# Side-chain requirements for a minibinder against a virion protein

The surface that the binder covers is centred on one strand of the target, a virion protein, and extends to the target's N-terminus and to neighbouring loops and strands. The binder is a miniprotein of 65 residues. All structures here are computer models, and every effect on binding is predicted from them rather than measured.

Target sequence: MADLPLSYFQLDGTYRGIVPDTFDPGLGPDYYNVWCDVTLTLRVEGGPKDRALELRLTGLTPPQTVLFVPVNARIETGVLRIPRQPAPAGETPTAGQLAEQEAATGVRMLAKSTALGLDAGKLLCDVKFGLAKIQGEQWRFGDFTFECPTVETYDPDNPVMIDLTTVPRYTAAS

Starting binder sequence: GYKYGIDKQVLPLIDGYLIVKVTVYSEDDPDDERIYYILAWYNTSYKEIKKALKDVLGNDVEIKD

Here is the predicted structure of the unmutated complex.
Amino acid sequence: MADLPLSYFQLDGTYRGIVPDTFDPGLGPDYYNVWCDVTLTLRVEGGPKDRALELRLTGLTPPQTVLFVPVNARIETGVLRIPRQPAPAGETPTAGQLAEQEAATGVRMLAKSTALGLDAGKLLCDVKFGLAKIQGEQWRFGDFTFECPTVETYDPDNPVMIDLTTVPRYTAAS
Amino acid sequence: GYKYGIDKQVLPLIDGYLIVKVTVYSEDDPDDERIYYILAWYNTSYKEIKKALKDVLGNDVEIKD
Repeated sequence: MADLPLSYFQLDGTYRGIVPDTFDPGLGPDYYNVWCDVTLTLRVEGGPKDRALELRLTGLTPPQTVLFVPVNARIETGVLRIPRQPAPAGETPTAGQLAEQEAATGVRMLAKSTALGLDAGKLLCDVKFGLAKIQGEQWRFGDFTFECPTVETYDPDNPVMIDLTTVPRYTAAS
Repeated sequence: GYKYGIDKQVLPLIDGYLIVKVTVYSEDDPDDERIYYILAWYNTSYKEIKKALKDVLGNDVEIKD
């Protein structure tokens, strides 16, 4: 079994309902829940888009090639998460499977670290939204890219947190 | 040339990912073997995994289940 020296951050997001054509911060408690598919695709700055990220971890013996497939997340009732998967028929979930399902919010994403061999290169995450549903209305959020943080050691009990709703947007220099 | 065999293994979750092991081998040299690890969340479809492999490995992937 591969022992891959990878690090991660936690990507969170809580989305409140948006009335069409306006934000109104004077509204009372927010019960407008958002439903929206979110595709998260990693890439190296300047690298190919819309495909799995390929990294060769040359610090390993032997070197290992790892592919990171785009993540199919979803905003469900306003909260970003991986959609739950039912247990296979006739099985009781393991303690690890239950912990994954109970931690239900957010998405663990690859962080930049020395092990990736990117040096000064940026690790980016392209965010693509599906059609949002808010109180029976359809809405489109703007797609964007953000820079993944540098985290050398992942601490699952106290992870680096990034809020998708407030993260600075990445713009390539032209 | 080269052919690609996929020895699909569902490994235990590592850091919240499902890992698929892919073995790439040569028809001409049975000792020329390369291993790729695919990190994907459990809800990733087989179609998406196959697309990722074809995007990286190129044409003529011979896939065996």

The binder's third strand initially pairs with the target's, Y37 and L39 forming backbone hydrogen bonds to target T65, L67 and V69. Beyond them, binder W41 and Y42 reach target I82, while the binder's helix lies against target R51, E54 and L67. Each candidate mutates the baseline, the best binder up to that point, and is compared with it.

## 1. Y42→E and L53→P

Following Y42→E and L53→P, the binder is predicted to bind the target much more weakly. Binder Y42 lies against target I82 and Q85 and hydrogen-bonds to the backbone of P83, whereas binder L53 only grazes target L67. The candidate has no reliable modelled placement. Glutamate removes an aromatic surface and proline tends to break a helix, so either could be responsible.

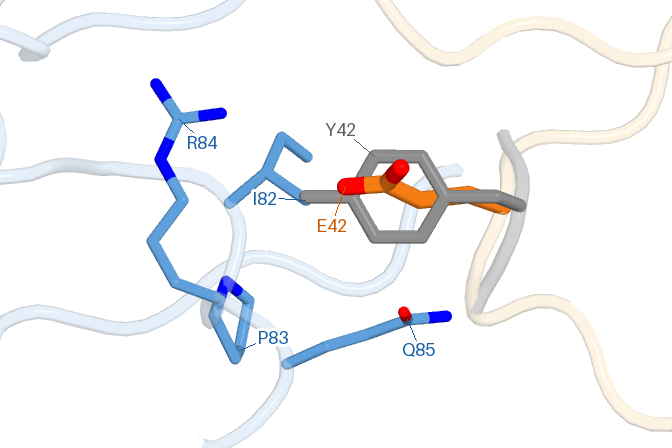
Y42→E near target I82, P83, R84 and Q85, with the old side chain in gray, the new one in orange and target residues in blue. The close-ups each come from a single predicted structure, whose polar contacts are dashed; a bond that most other predictions lack is treated as absent in the text.

## 2. L39→F and E48→F

Once L39→F and E48→F are introduced, the computed interaction weakens. In the baseline, binder L39 rests against target L6 and F68, and binder E48 hydrogen-bonds to target N72. The new complex cannot be modelled with confidence, but a ring may crowd position 39, and phenylalanine at 48 cannot supply that side-chain hydrogen bond.

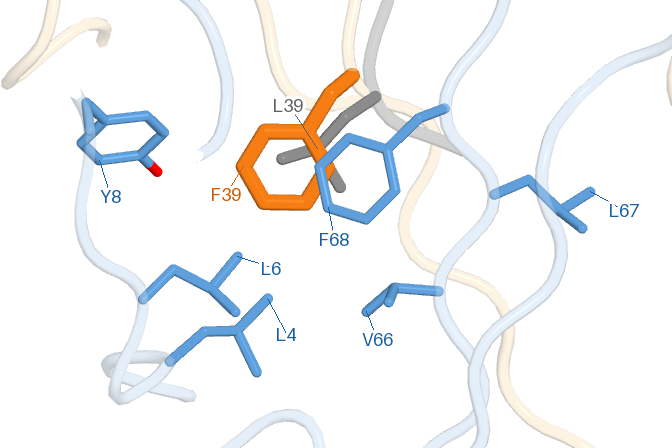
L39→F among target L4, L6, V66 and F68.

## 3. Y37→M and Y42→L

With Y37→M and Y42→L, the predicted hold on the target loosens. Binder Y37 contacts target A2 and Q64 from within the paired strand, and Y42 meets target I82 and Q85. Both replacements are hydrophobic but lack a ring and a hydroxyl. The resulting pose is too uncertain to show which matters.

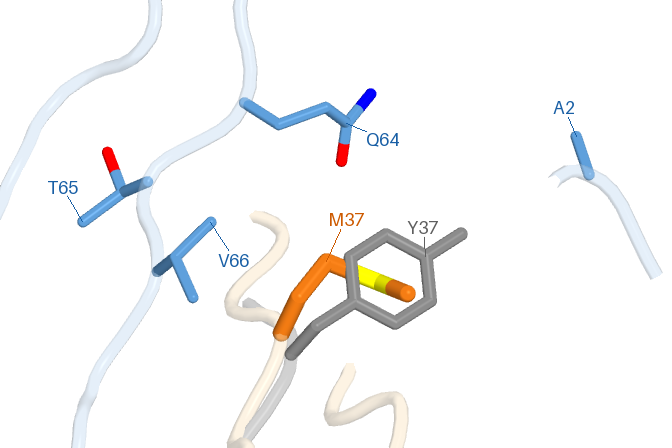
Y37→M beside target A2, Q64, T65 and V66.

## 4. D15→Y and Y37→I

Against the baseline, the candidate carrying D15→Y and Y37→I wins on predicted affinity. Binder D15 has no stable partner, but Y15 lies against target R108 and Y154 and makes a backbone hydrogen bond to R108. Binder I37 preserves the strand pairing and trades target A2 for L4, which binder L39 now also reaches. Added aromatic contact and a β-branched residue suited to a strand may both help. Both mutations enter the baseline.

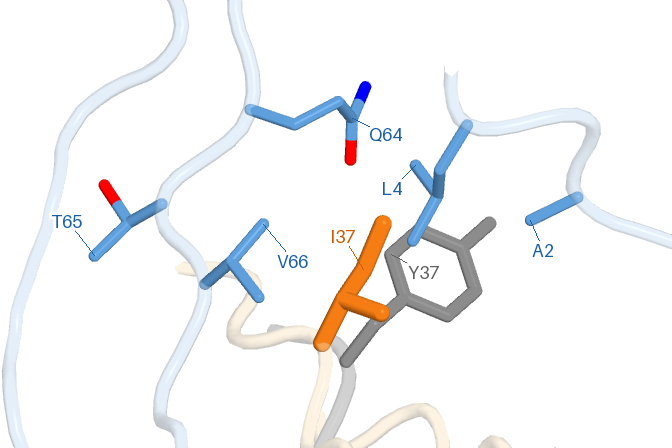
Y37→I beside target A2, L4, Q64, T65 and V66.

## 5. Q9→E and I38→L

Following Q9→E and I38→L, modelled binding is weaker. Binder position 9 has no lasting contact in either form. L38 keeps target L67 and adds V69, yet binder L39 loses target L4, and binder Y42 loses both Q85 and its hydrogen bond to P83. Removing the β-branch may shift the strand, although the new charge could also contribute.

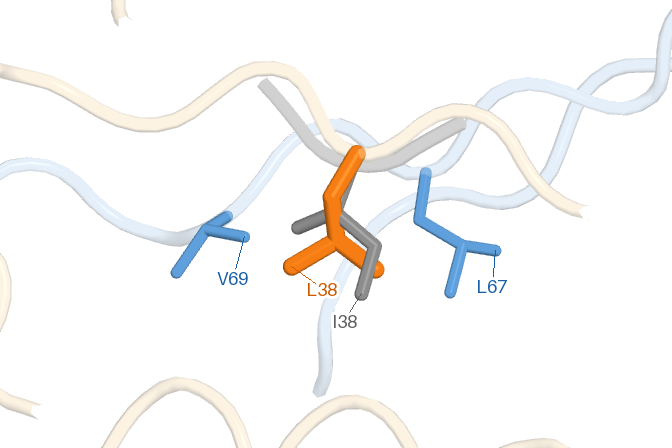
I38→L next to target L67 and V69.

## 6. I38→V and N43→Q

Once I38→V and N43→Q are introduced, the predicted interaction weakens, and no dependable pose emerges. Valine offers less surface than binder I38 to cover target L67. Glutamine lengthens binder N43, perhaps displacing the amide that hydrogen-bonds to the backbone of target N72.

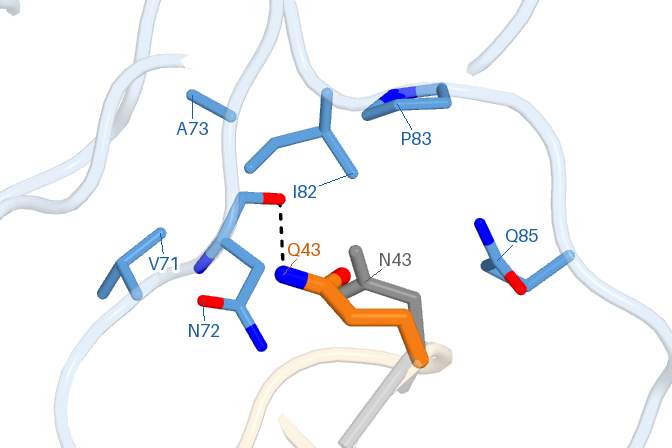
N43→Q near target V71, N72, I82 and P83.

## 7. L13→Q and A52→Y

With L13→Q and A52→Y, the computed hold loosens. On the binder's helix, Y52 turns glancing contacts into fuller ones with target R51, A52, V69 and P70. However, Q13 gives up the leucine's contact with target Q97. Binder L39 also loses target L4, Y42 its bond to P83, and D55 its packing against R51. The local gain appears to be outweighed by these losses.

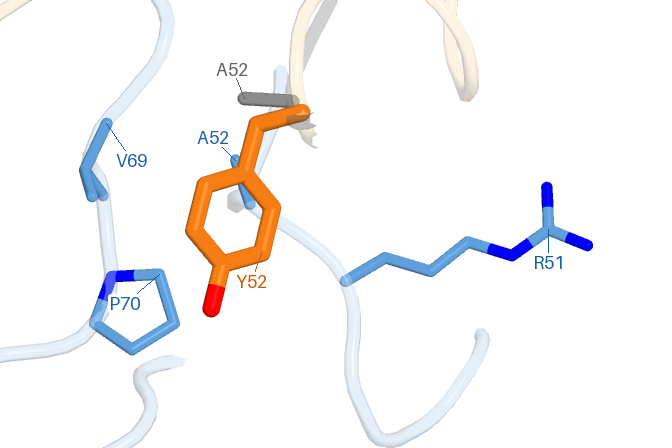
A52→Y facing target R51, A52, V69 and P70.

## 8. L13→F and I35→E

Against the baseline, the L13→F and I35→E candidate roughly ties on predicted affinity. Binder F13 meets target Q97 as leucine does, and position 35 stays at the fringe of target Q64 and T65, where a charge seems tolerable. New contacts from binder I14 to target M1 and binder Y42 to target R84 bring no clear advantage, and the baseline stands.

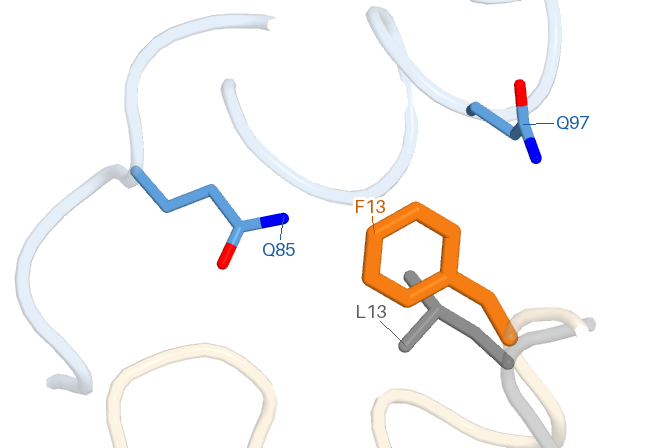
L13→F near target Q85 and Q97.

## 9. I38→L and Y42→D

Following I38→L and Y42→D, binding is expected to be weaker. The binder's contacts with target L67 and the I82 region can no longer be assessed, because its placement is unreliable. L38 still allows a defined pose in candidate 5, which casts suspicion on the short, charged aspartate as a substitute for the ring next to target I82.

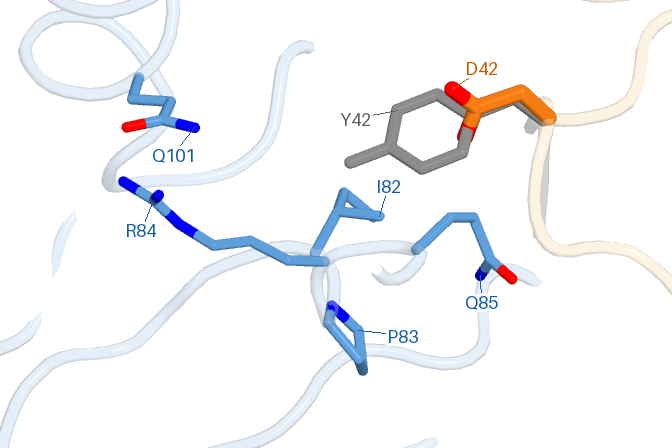
Y42→D near target I82, P83, Q85 and Q101.

## 10. P12→D and L53→M

Once P12→D and L53→M are introduced, the modelled interaction weakens. Binder position 12 remains without a regular partner, and M53, like leucine, only brushes target L67. Binder L39 loses target L4, but the contacts otherwise explain little; an effect on the binder's own conformation is possible.

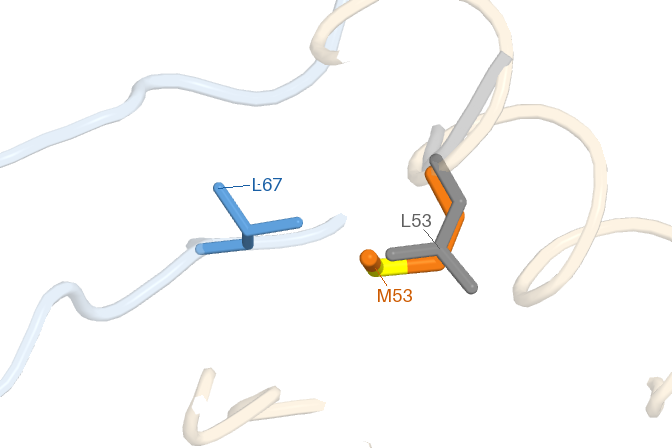
L53→M near target L67.

## 11. I38→A and A40→H

With I38→A and A40→H, the predicted hold loosens sharply, and the model cannot settle on a complex. Binder I38 and A40 cover target L67 and V69 on one face of the paired strands. Alanine strips away most of the first side chain, while histidine puts a polar ring where a methyl group fits, so both plausibly spoil this hydrophobic face.

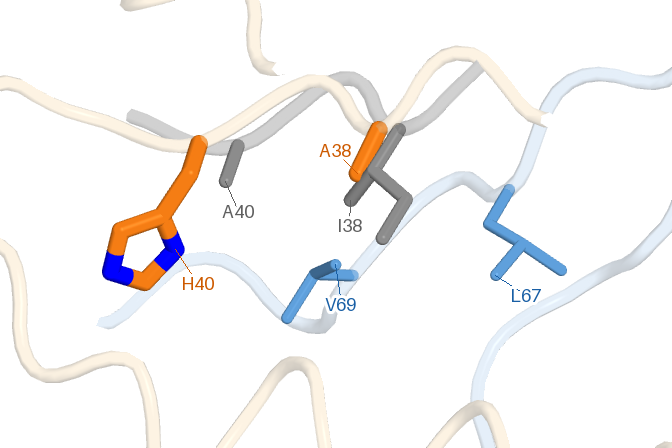
I38→A and A40→H opposite target L67 and V69.

## 12. I14→Q and L39→V

Against the baseline, the I14→Q and L39→V candidate wins on predicted affinity by a wide margin. Where binder I14 has no persistent contact, Q14 meets target D3 and L4 and hydrogen-bonds to the L4 backbone. Binder V39 keeps the strand pairing and target F68, exchanging L4 for L6 and V66, while binder I19 picks up L4.

A compact valine and a polar anchor may together seat the target's N-terminus better, though their shares cannot be separated. The gain comes despite binder Y42 losing target I82, P83 and Q85. Both mutations are carried forward.

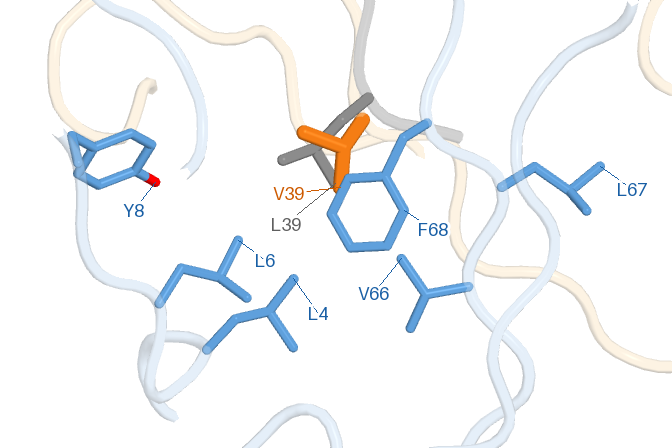
L39→V among target L4, L6, V66 and F68.

## 13. W41→A

Following W41→A, the binder is predicted to bind about as strongly as before. The tryptophan touches target V71, I82 and R108, of which alanine keeps only V71. Binder Y42 and N43 now contact I82 and may compensate, suggesting that the large ring is dispensable. The baseline is retained.

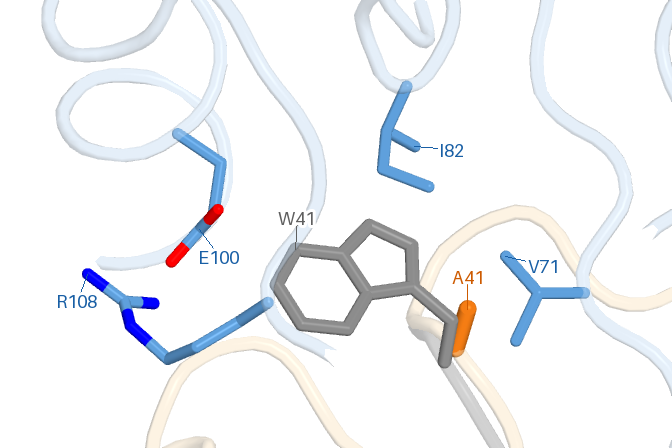
W41→A near target V71, I82, E100 and R108.

## 14. L18→K and W41→M

Once L18→K and W41→M are introduced, the computed interaction strengthens. Binder L18 scarcely reaches target E91, whereas K18 makes firm contact and brings a complementary charge. Binder M41 keeps target V71 and I82 but releases R108, and binder Y42 and N43 again gain I82. Charge pairing and a more flexible hydrophobic side chain are both credible causes. Both mutations join the baseline.

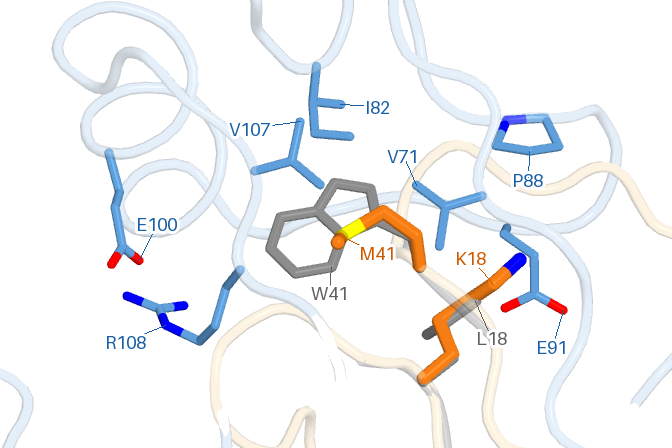
W41→M and L18→K with target V71, I82, E91 and R108.

## 15. L13→F and Y15→W

With L13→F and Y15→W, the predicted hold is essentially unchanged. Binder W15 reproduces the tyrosine's contacts with target Y8, R108, Y154 and P156, including the backbone hydrogen bond, while binder F13 loses target Q97. Either ring appears to suit position 15, and neither mutation is adopted.

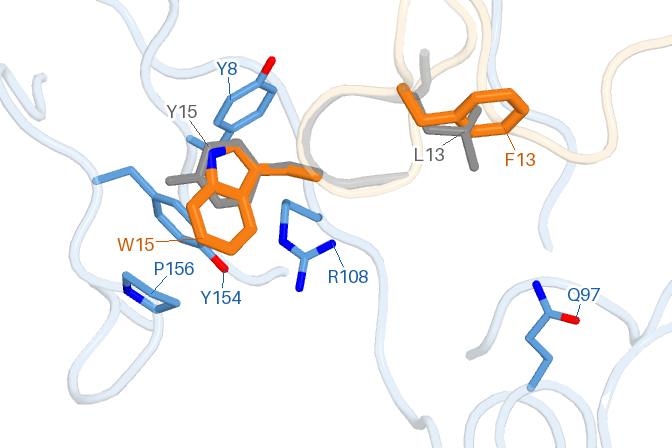
Y15→W and L13→F with target Y8, Q97, R108, Y154 and P156.

## 16. V10→Y

Against the baseline, the V10→Y candidate wins on predicted affinity. Valine and tyrosine alike make only marginal contact with target E91 from the binder's first strand, so the contacts do not account for the gain. The mutation is carried forward.

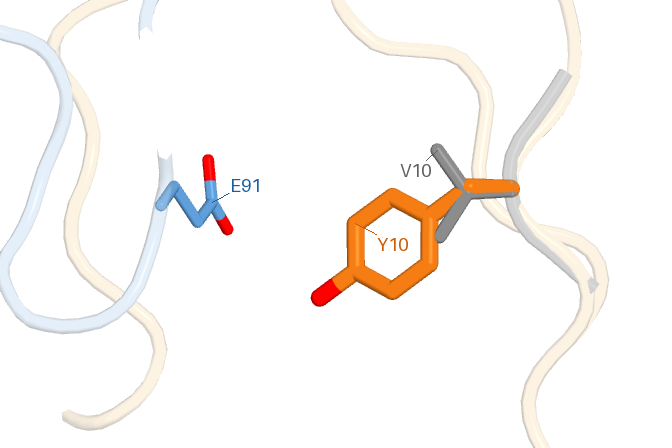
V10→Y near target E91.

## 17. V56→Y

Following V56→Y, the binder is expected to bind more weakly. Binder Y56 keeps the valine's contact with target L67 and adds E54, so lost contact is not the explanation. The ring may be too bulky for the place where the helix meets the target's strand.

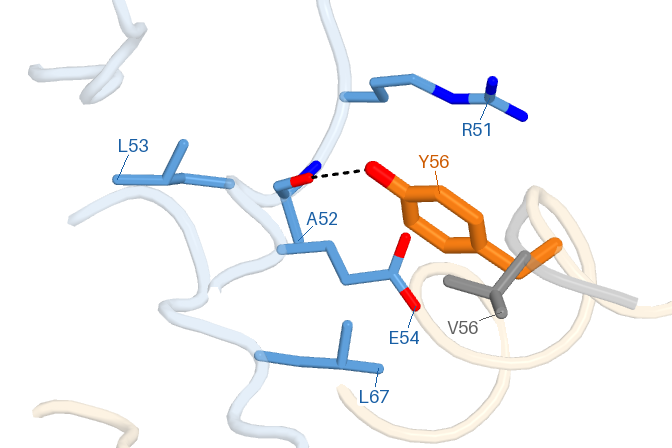
V56→Y near target R51, E54 and L67.

## 18. V20→Y and I49→K

Once V20→Y and I49→K are introduced, the predicted interaction weakens. Neither binder position engages the target consistently, before or after. Binder Y15 nevertheless loses its backbone hydrogen bond to target R108, and binder Y42 exchanges target Q101 for Q85. Disturbed packing within the binder could transmit such changes to the interface.

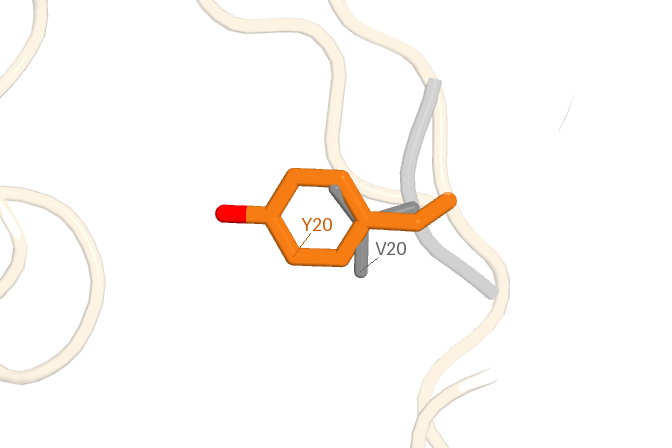
V20→Y, with no target residue close enough to be drawn.

## The resulting design

The best design is candidate 16, which carries V10→Y, I14→Q, D15→Y, L18→K, Y37→I, L39→V and W41→M. It has a confidently modelled interface and is predicted to bind far more strongly than the starting binder.

Final binder sequence: GYKYGIDKQYLPLQYGYKIVKVTVYSEDDPDDERIYIIVAMYNTSYKEIKKALKDVLGNDVEIKD

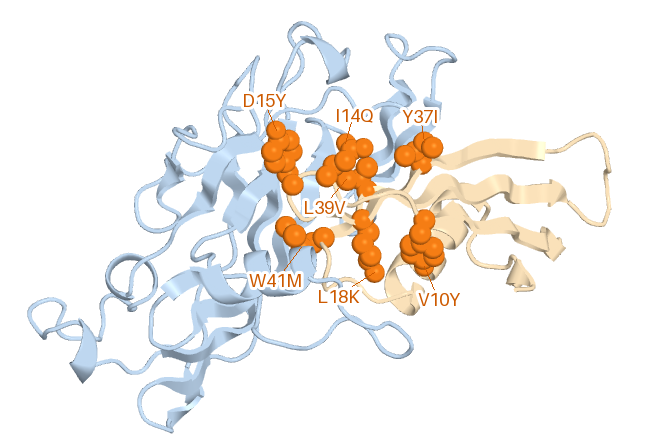
The whole final complex, with the target in pale blue, the binder in pale orange and side chains that differ from the start as orange spheres.

## What the target wants from a binder

The predictions favour a binder strand paired with target T65 to V69, with β-branched hydrophobic residues at binder positions 37 to 39 and alanine at 40. Binder I37 and V39 face target V66 and its neighbours, while I38 and A40 cover target L67 and V69. Position 41 needs no large ring, and methionine serves against target V71 and I82.

Around this strand, the favoured design places binder Q14 at the backbone of target L4, an aromatic residue at binder 15 against target Y8, R108, Y154 and P156, and binder K18 in a salt bridge with target E91. It keeps binder Y17 against target Y8 and R108, Y42 against I82, and N43 and E48 hydrogen-bonded to N72. Tyrosine is also preferred at binder position 10, for reasons that remain unclear.

The predictions argue against tyrosine at binder 56. Less directly, since these mutations come in pairs, they discourage replacing binder I38 or Y42, placing rings at 39, 40 or 52, putting proline in the helix, and altering V20 and I49, which probably support the fold. An added contact is no guarantee of stronger predicted binding, particularly when established contacts are lost alongside it.